Designing a minibinder against a Sphingomonadales general stress protein

The target, a general stress protein from Sphingomonadales or possibly one domain of it, had this sequence: MFMTDTEALKHKFWKALDDSPFVFLQQDSEPGTAVPMTAQLDKDANHAIWFFGRRSSALARGGAVTATFAGKGHEMFARFSGVLSEEPSRERLDQFWGKPVEAWYPQGKQDPELILLRMDLGQAEIWNSDLGFLDTARMLFGFDMLDEAKQEHTETML

The starting design was a minibinder of 63 residues: MDKQEIMQILQDMLSSMPNPGSSFDDLRRQLQNMMDNGGSEEDLERFLDAFDDFLDSIFAANH

Backbone model:
Amino acid sequence: MFMTDTEALKHKFWKALDDSPFVFLQQDSEPGTAVPMTAQLDKDANHAIWFFGRRSSALARGGAVTATFAGKGHEMFARFSGVLSEEPSRERLDQFWGKPVEAWYPQGKQDPELILLRMDLGQAEIWNSDLGFLDTARMLFGFDMLDEAKQEHTETML
Amino acid sequence: MDKQEIMQILQDMLSSMPNPGSSFDDLRRQLQNMMDNGGSEEDLERFLDAFDDFLDSIFAANH
């Protein structure tokens, strides 16, 4: 696979998110309800982002969500959509579990409020700024389904 | 690469959040003023610095 301008911007997006993994995540059915969430990332899983949450929260019901992101140093901004659902893999939960997360769950991994949520990524609008210059792209992350991948370009797909 | 596009993203982002207090209100007013009256690149950069400070405070509290 050749590295395209779109693929280069995807790499910058993942790097920016890894450097500062803080997004605002909104249920699309409930406007004005975005909450601050810390993204859990796996470099080998380019189509998903995970979040620890509470089973009592609206996010735990899953469904269509929109995330917004402002990167460190004003270099990148993004708005991206996806579908949120409970991650069934205990191994995934163990992978992401650590000290920052433990502070929010008094009963540890057995806390009844603990849920690992998986956001399967759909489309993204990404704005990349170098000093005095801002690039904009719209991208499809999406399912590894043949037909969805063909809709990627800079000014559409959202 | 329009400053207007950046401001729209930021507007969408701020509009999607519950109000966590007075610094949030100040940010919203500053952004709305730039959108209504035009803002220089310097105005936008100043806003983004304040926005970064706001994000740091929110995520330090919310993990």

The site on the target consisted mostly of strands, which supplied F22, V23, F24, Q26, P36 to T38, T68 to A70, F77 to R79, W127, S129, L134 and T136. Loops added G32 to A34, K72 and H74, and a helix added W104.

All structures and binding outcomes here were computed, and none was measured. Each step made substitutions in the working design, the best one so far, and was compared with it. The starting design could not be placed on the target with confidence.

Step 1 combined M1F, I9L and A61M, and the variant was predicted to bind on par with the working design. It did take up a defined position. Binder F1, at the N-terminus, lay against target S129 and L134; L9, in helix 1, met target F77, R79 and W127; and M61, in helix 3, grazed target W104. These contacts brought no overall advantage, and the starting design was retained.

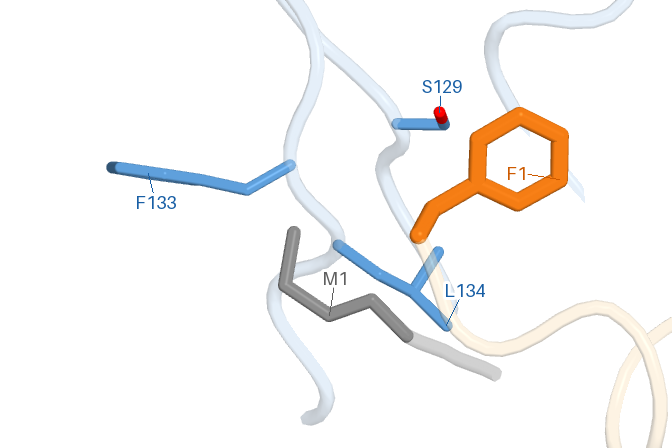
M1F near target S129, F133 and L134, with the old binder overlaid on the new pose, the old side chain gray, the new one orange and target residues blue. The close-ups each come from a single predicted structure, whose polar contacts are dashed; the description keeps to bonds found in a majority of the models.

Step 2 paired M1T with S15V in helix 1, and the prediction classed the pair as affinity-preserving. Neither this variant nor its parent had a reliable placement, so there were no contacts to interpret. Both substitutions were dropped.

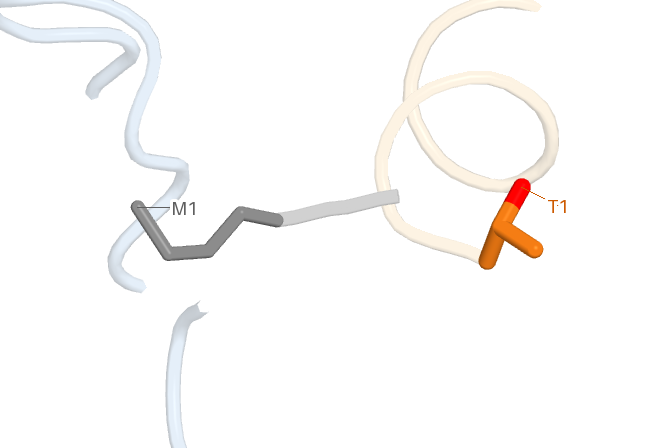
M1T, with the old binder overlaid on the new pose and no target residue close enough to draw.

Step 3 made I9F alone, and in the model the variant seemed to bind more strongly. The binder now had a credible pose, with F9 resting on target F77, A78, R79 and W127. A broad, flat ring can pack against both aromatic side chains and the long stem of an arginine, which probably made it a better fit than the smaller, branched isoleucine. This became the working design.

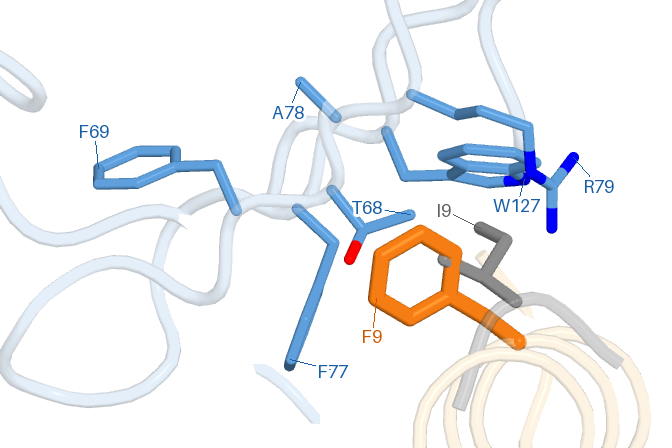
I9F among target T68, F69, F77, A78, R79 and W127.

Step 4 introduced S16P, L55I and F59N, which were expected to make the binder a far looser partner. Binder S16, at the end of helix 1, had formed backbone hydrogen bonds with target T33 and A34. In helix 3, L55 had touched target F24, and F59 had covered target F22, F24, P36 and M37. The variant lost its defined pose and was discarded. Proline has no backbone NH to donate, and asparagine is a poor replacement for a ring on a hydrophobic patch, but the blame could not be divided.

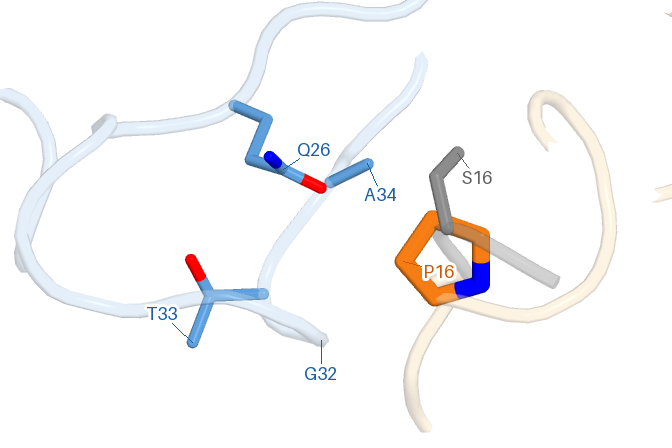
S16P beside target Q26, G32, T33 and A34.

Step 5 tried S16W, E41I and D52T, and predicted binding was much weaker. Again no dependable pose remained. Tryptophan may have been too bulky where S16 approached the target backbone, and threonine may have been unable to reproduce the hydrogen bond from binder D52 to target H74. E41, like D52 in helix 3, had made no lasting contact. None of the three was tested separately or kept.

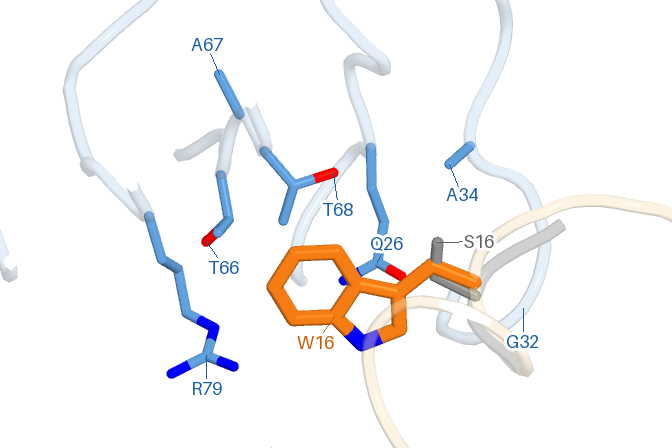
S16W, overlaid on the earlier pose, near target Q26, G32, A34, T68 and R79.

Step 6 made only F9N, which was computed to be strongly affinity-lowering. The packing on target F77, A78, R79 and W127 vanished along with the pose. A small polar amide presumably could not cover that surface as the ring had. Together with step 3, this marked position 9 as an anchor, and F9 stayed.

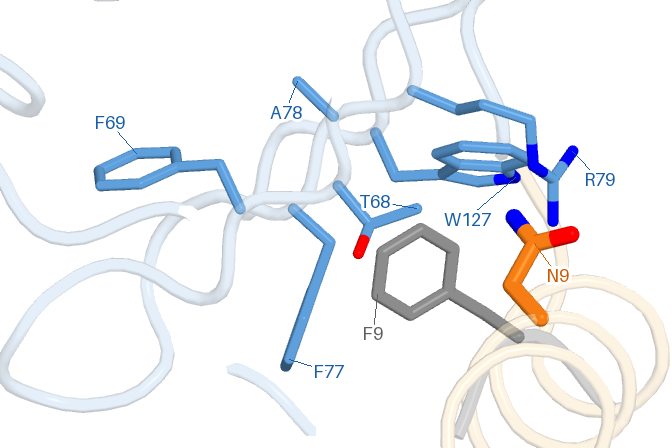
F9N, overlaid on the earlier pose, facing target T68, F69, F77, A78, R79 and W127.

Step 7 placed E45N, D49T and D52E in helix 3, and the variant appeared in the model to bind about as strongly as the working design. The longer E52 kept the hydrogen bond to target H74 and added another to the backbone of target G73. N45 gave up the packing of E45 on target L134 and, like both residues at position 49, only brushed H74. Elsewhere, binder L48 gained target F77 while binder M13 lost target A70. Gains and losses may have cancelled, and the set was left behind.

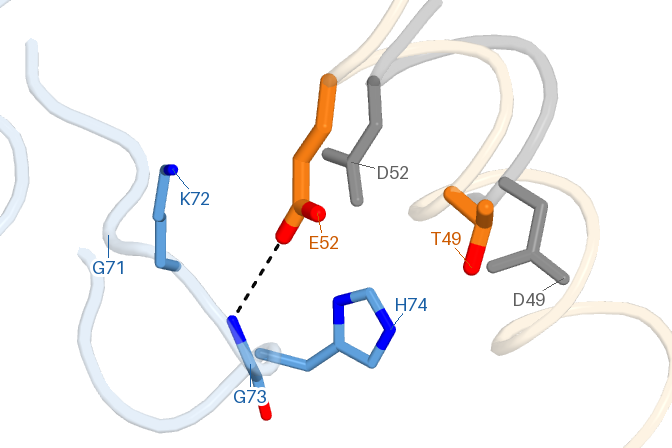
D52E and D49T beside target G71, K72, G73 and H74.

Step 8 brought in D2K and L55Q, and the result was predicted to be a tighter partner. Binder Q55 still lay against target F24, as leucine had, but also hydrogen-bonded to the backbone of target A70. Glutamine suits such a spot because its methylene groups can pack while its amide reaches a polar atom. Binder L48 also picked up target F77. Position 2, in helix 1, had no regular contact either way, although a contribution from its charge reversal could not be excluded. Both were carried forward.

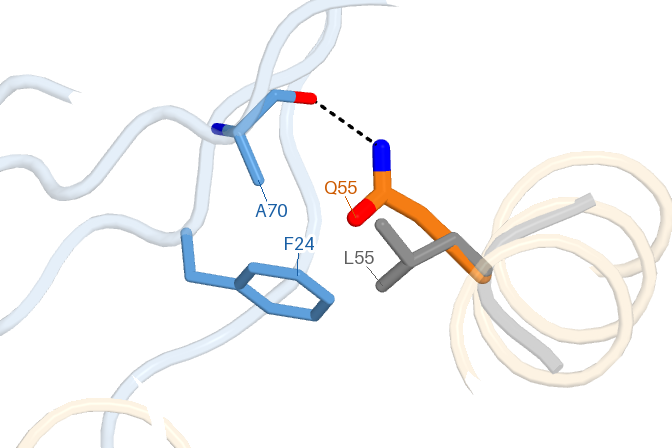
L55Q next to target F24 and A70.

Step 9 tested K2G with I58V, and expected binding was level with the working design. G2 only skimmed target L134. In helix 3, binder I58 had touched target F24 and P36, whereas valine, one carbon smaller, reached only P36. The trimming seemed tolerated, but the pair was not adopted.

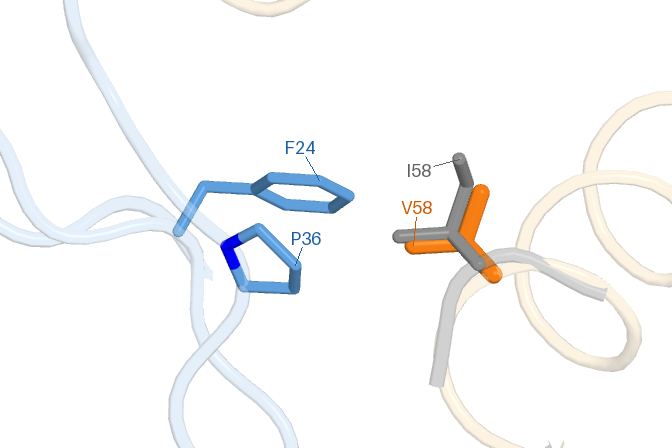
I58V near target F24 and P36.

Step 10 combined Q30E, L31I and I58V, a set predicted to be affinity-enhancing. This time V58 retained both target F24 and P36, and binder E5 gained a hydrogen bond to target W127. Positions 30 and 31, in helix 2, made no persistent contact before or after. They may have adjusted how the helices sat together, but the contacts did not single out a cause. All three entered the working design.

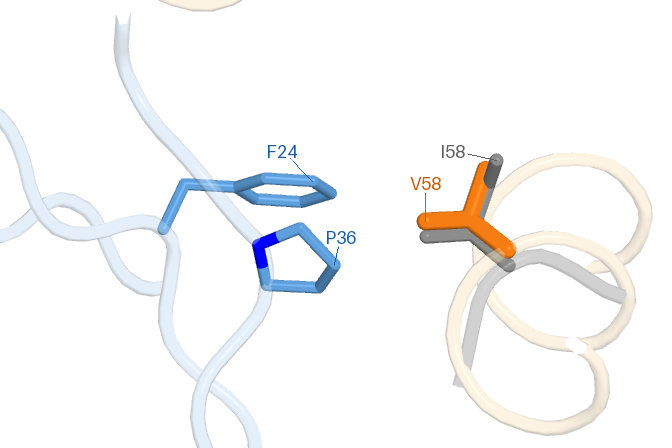
I58V with target F24 and P36.

Step 11 changed the two ends with M1S, N62H and H63Q, and the modelled variant seemed to bind more strongly. Binder H63 had scarcely reached target W104, whereas Q63 packed against it and hydrogen-bonded to it through its own backbone. H62 lay on target P36 as asparagine had, position 1 remained free, and binder F9 extended its contacts to target F69. A better-seated C-terminus was a plausible reason, though no substitution was isolated. All three were kept.

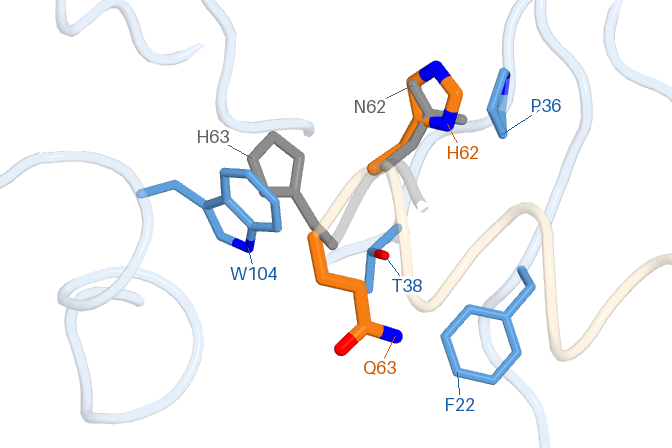
H63Q and N62H near target F22, P36, T38 and W104.

Step 12 made K3L in helix 1 and M35I in helix 2, and the target was predicted to find this binder a tighter partner. Neither position held a steady contact before or after. Instead, binder L10 came to rest on target F77, and binder D52 on target K72. The effect was presumably indirect, perhaps a small shift in helix packing. The pair was carried forward.

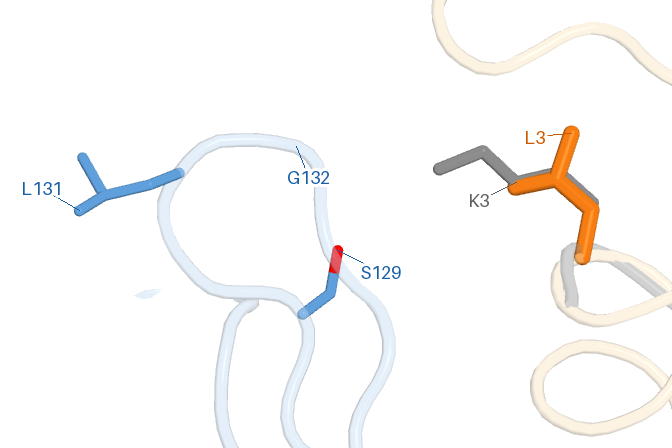
K3L with target S129, L131 and G132.

Step 13 tried M17Q, P18N and D26S, and computed binding was weaker. In the loop after helix 1, Q17 kept methionine's contact with target F24 and added target A34. N18 exchanged proline's packing on target T33 for a backbone hydrogen bond with target G32. Position 26, in helix 2, stayed off the interface. The new contacts apparently did not make up for the loss of two nonpolar loop residues, and the variant was set aside.

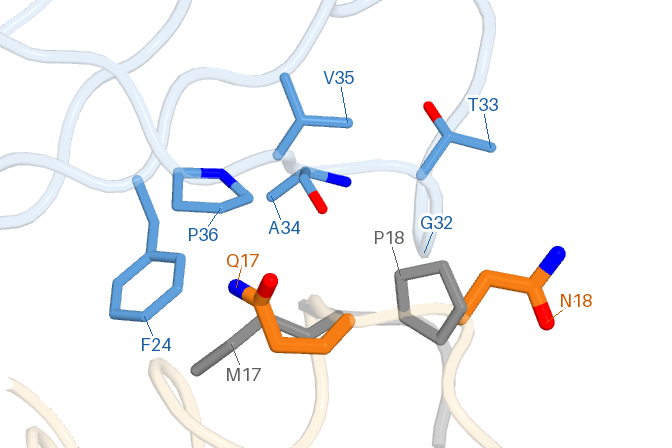
M17Q and P18N near target F24, G32 to V35, and P36.

Step 14 combined M17Q with binder F24H and A61K, and the prediction rated the set affinity-preserving. Q17 again lay on target F24. The binder's own position 24, in helix 2, had no stable contact, and K61, like alanine, only grazed target W104. Binder Q55 lost its hydrogen bond to target A70 with no evident net cost, a caution against leaning on any one bond as an explanation. The working design was unchanged.

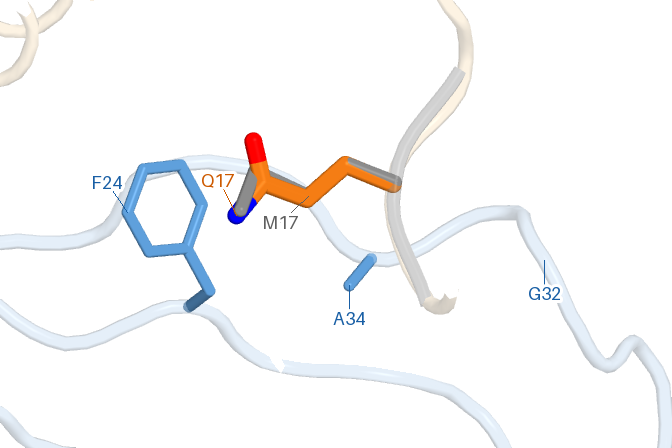
M17Q beside target F24, G32 and A34.

Step 15 made M17Q by itself, and in the model it seemed to bind less strongly. Glutamine still touched target F24, but binder D52 no longer packed on target K72. Methionine's nonpolar, sulfur-containing side chain was probably the better partner for an aromatic ring. If so, the other substitutions in step 14 had offset that cost, in a way the contacts did not reveal. M17 was retained.

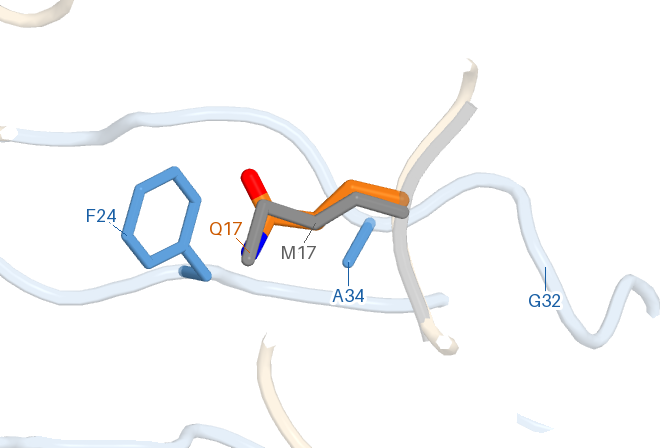
M17Q alone, with target F24, G32 and A34.

Step 16 made P18N by itself, which was expected to yield a far looser partner. Proline had packed on target T33, while asparagine just brushed target G32, and the pose shifted. Binder F51 gained target H74 and F77, and binder F54 gained target F24, but binder K2 and I6 left target L134, and F9 left target F69. Proline's rigidity may have held the loop, and with it helix 1, in register. The milder loss in step 13 suggested that its role depended on the other residues present. P18 stayed.

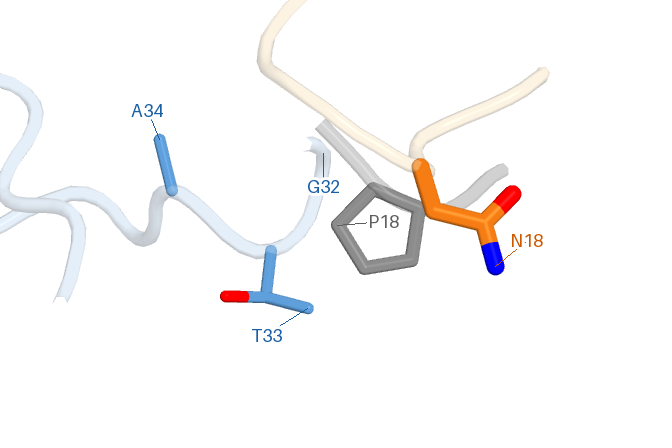
P18N near target G32, T33 and A34.

The best design overall came from step 12. It had a confidently modelled interface and was predicted to bind far better than the start, carrying M1S, D2K, K3L, I9F, Q30E, L31I, M35I, L55Q, I58V, N62H and H63Q: SKLQEIMQFLQDMLSSMPNPGSSFDDLRREIQNMIDNGGSEEDLERFLDAFDDFQDSVFAAHQ

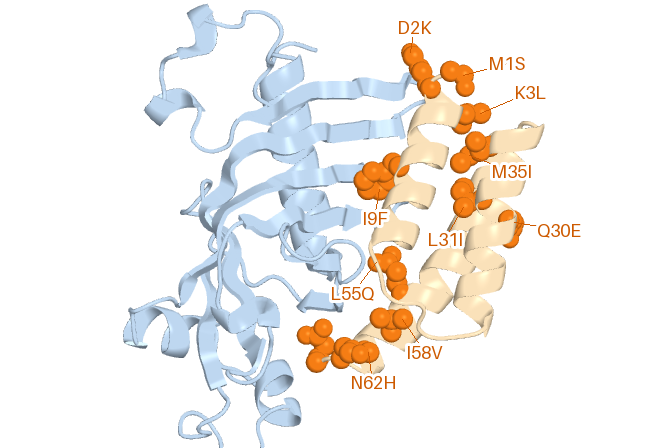
The final complex, with the target pale blue, the binder pale orange and side chains that differ from the start shown as orange spheres.

The predictions favored a binder that covered two largely hydrophobic areas of the target. The clearest preference was for an aromatic ring at binder position 9, against target F77, R79 and W127, flanked by nonpolar I6, L10 and L48 on F77. Around target F22, F24 and P36, the favored design used F59, V58, M13 and M17, with glutamine at position 55 to pack and reach the backbone of target A70. It also kept small S16 and rigid P18 beside the loop holding target T33.

Polar residues completed the modelled interface, although none was tested alone. Binder D12 and D56 formed salt bridges with target R79 and K72, respectively. Binder E5 hydrogen-bonded to target W127 and T136, E45 and D52 to target H74, and Q63 to target T38 and W104. The predictions most clearly disfavored asparagine at binder positions 9 and 18 and, less severely, glutamine at 17. Proline or tryptophan at 16, threonine at 52 and asparagine at 59 also looked risky, though each appeared only in combination with other substitutions.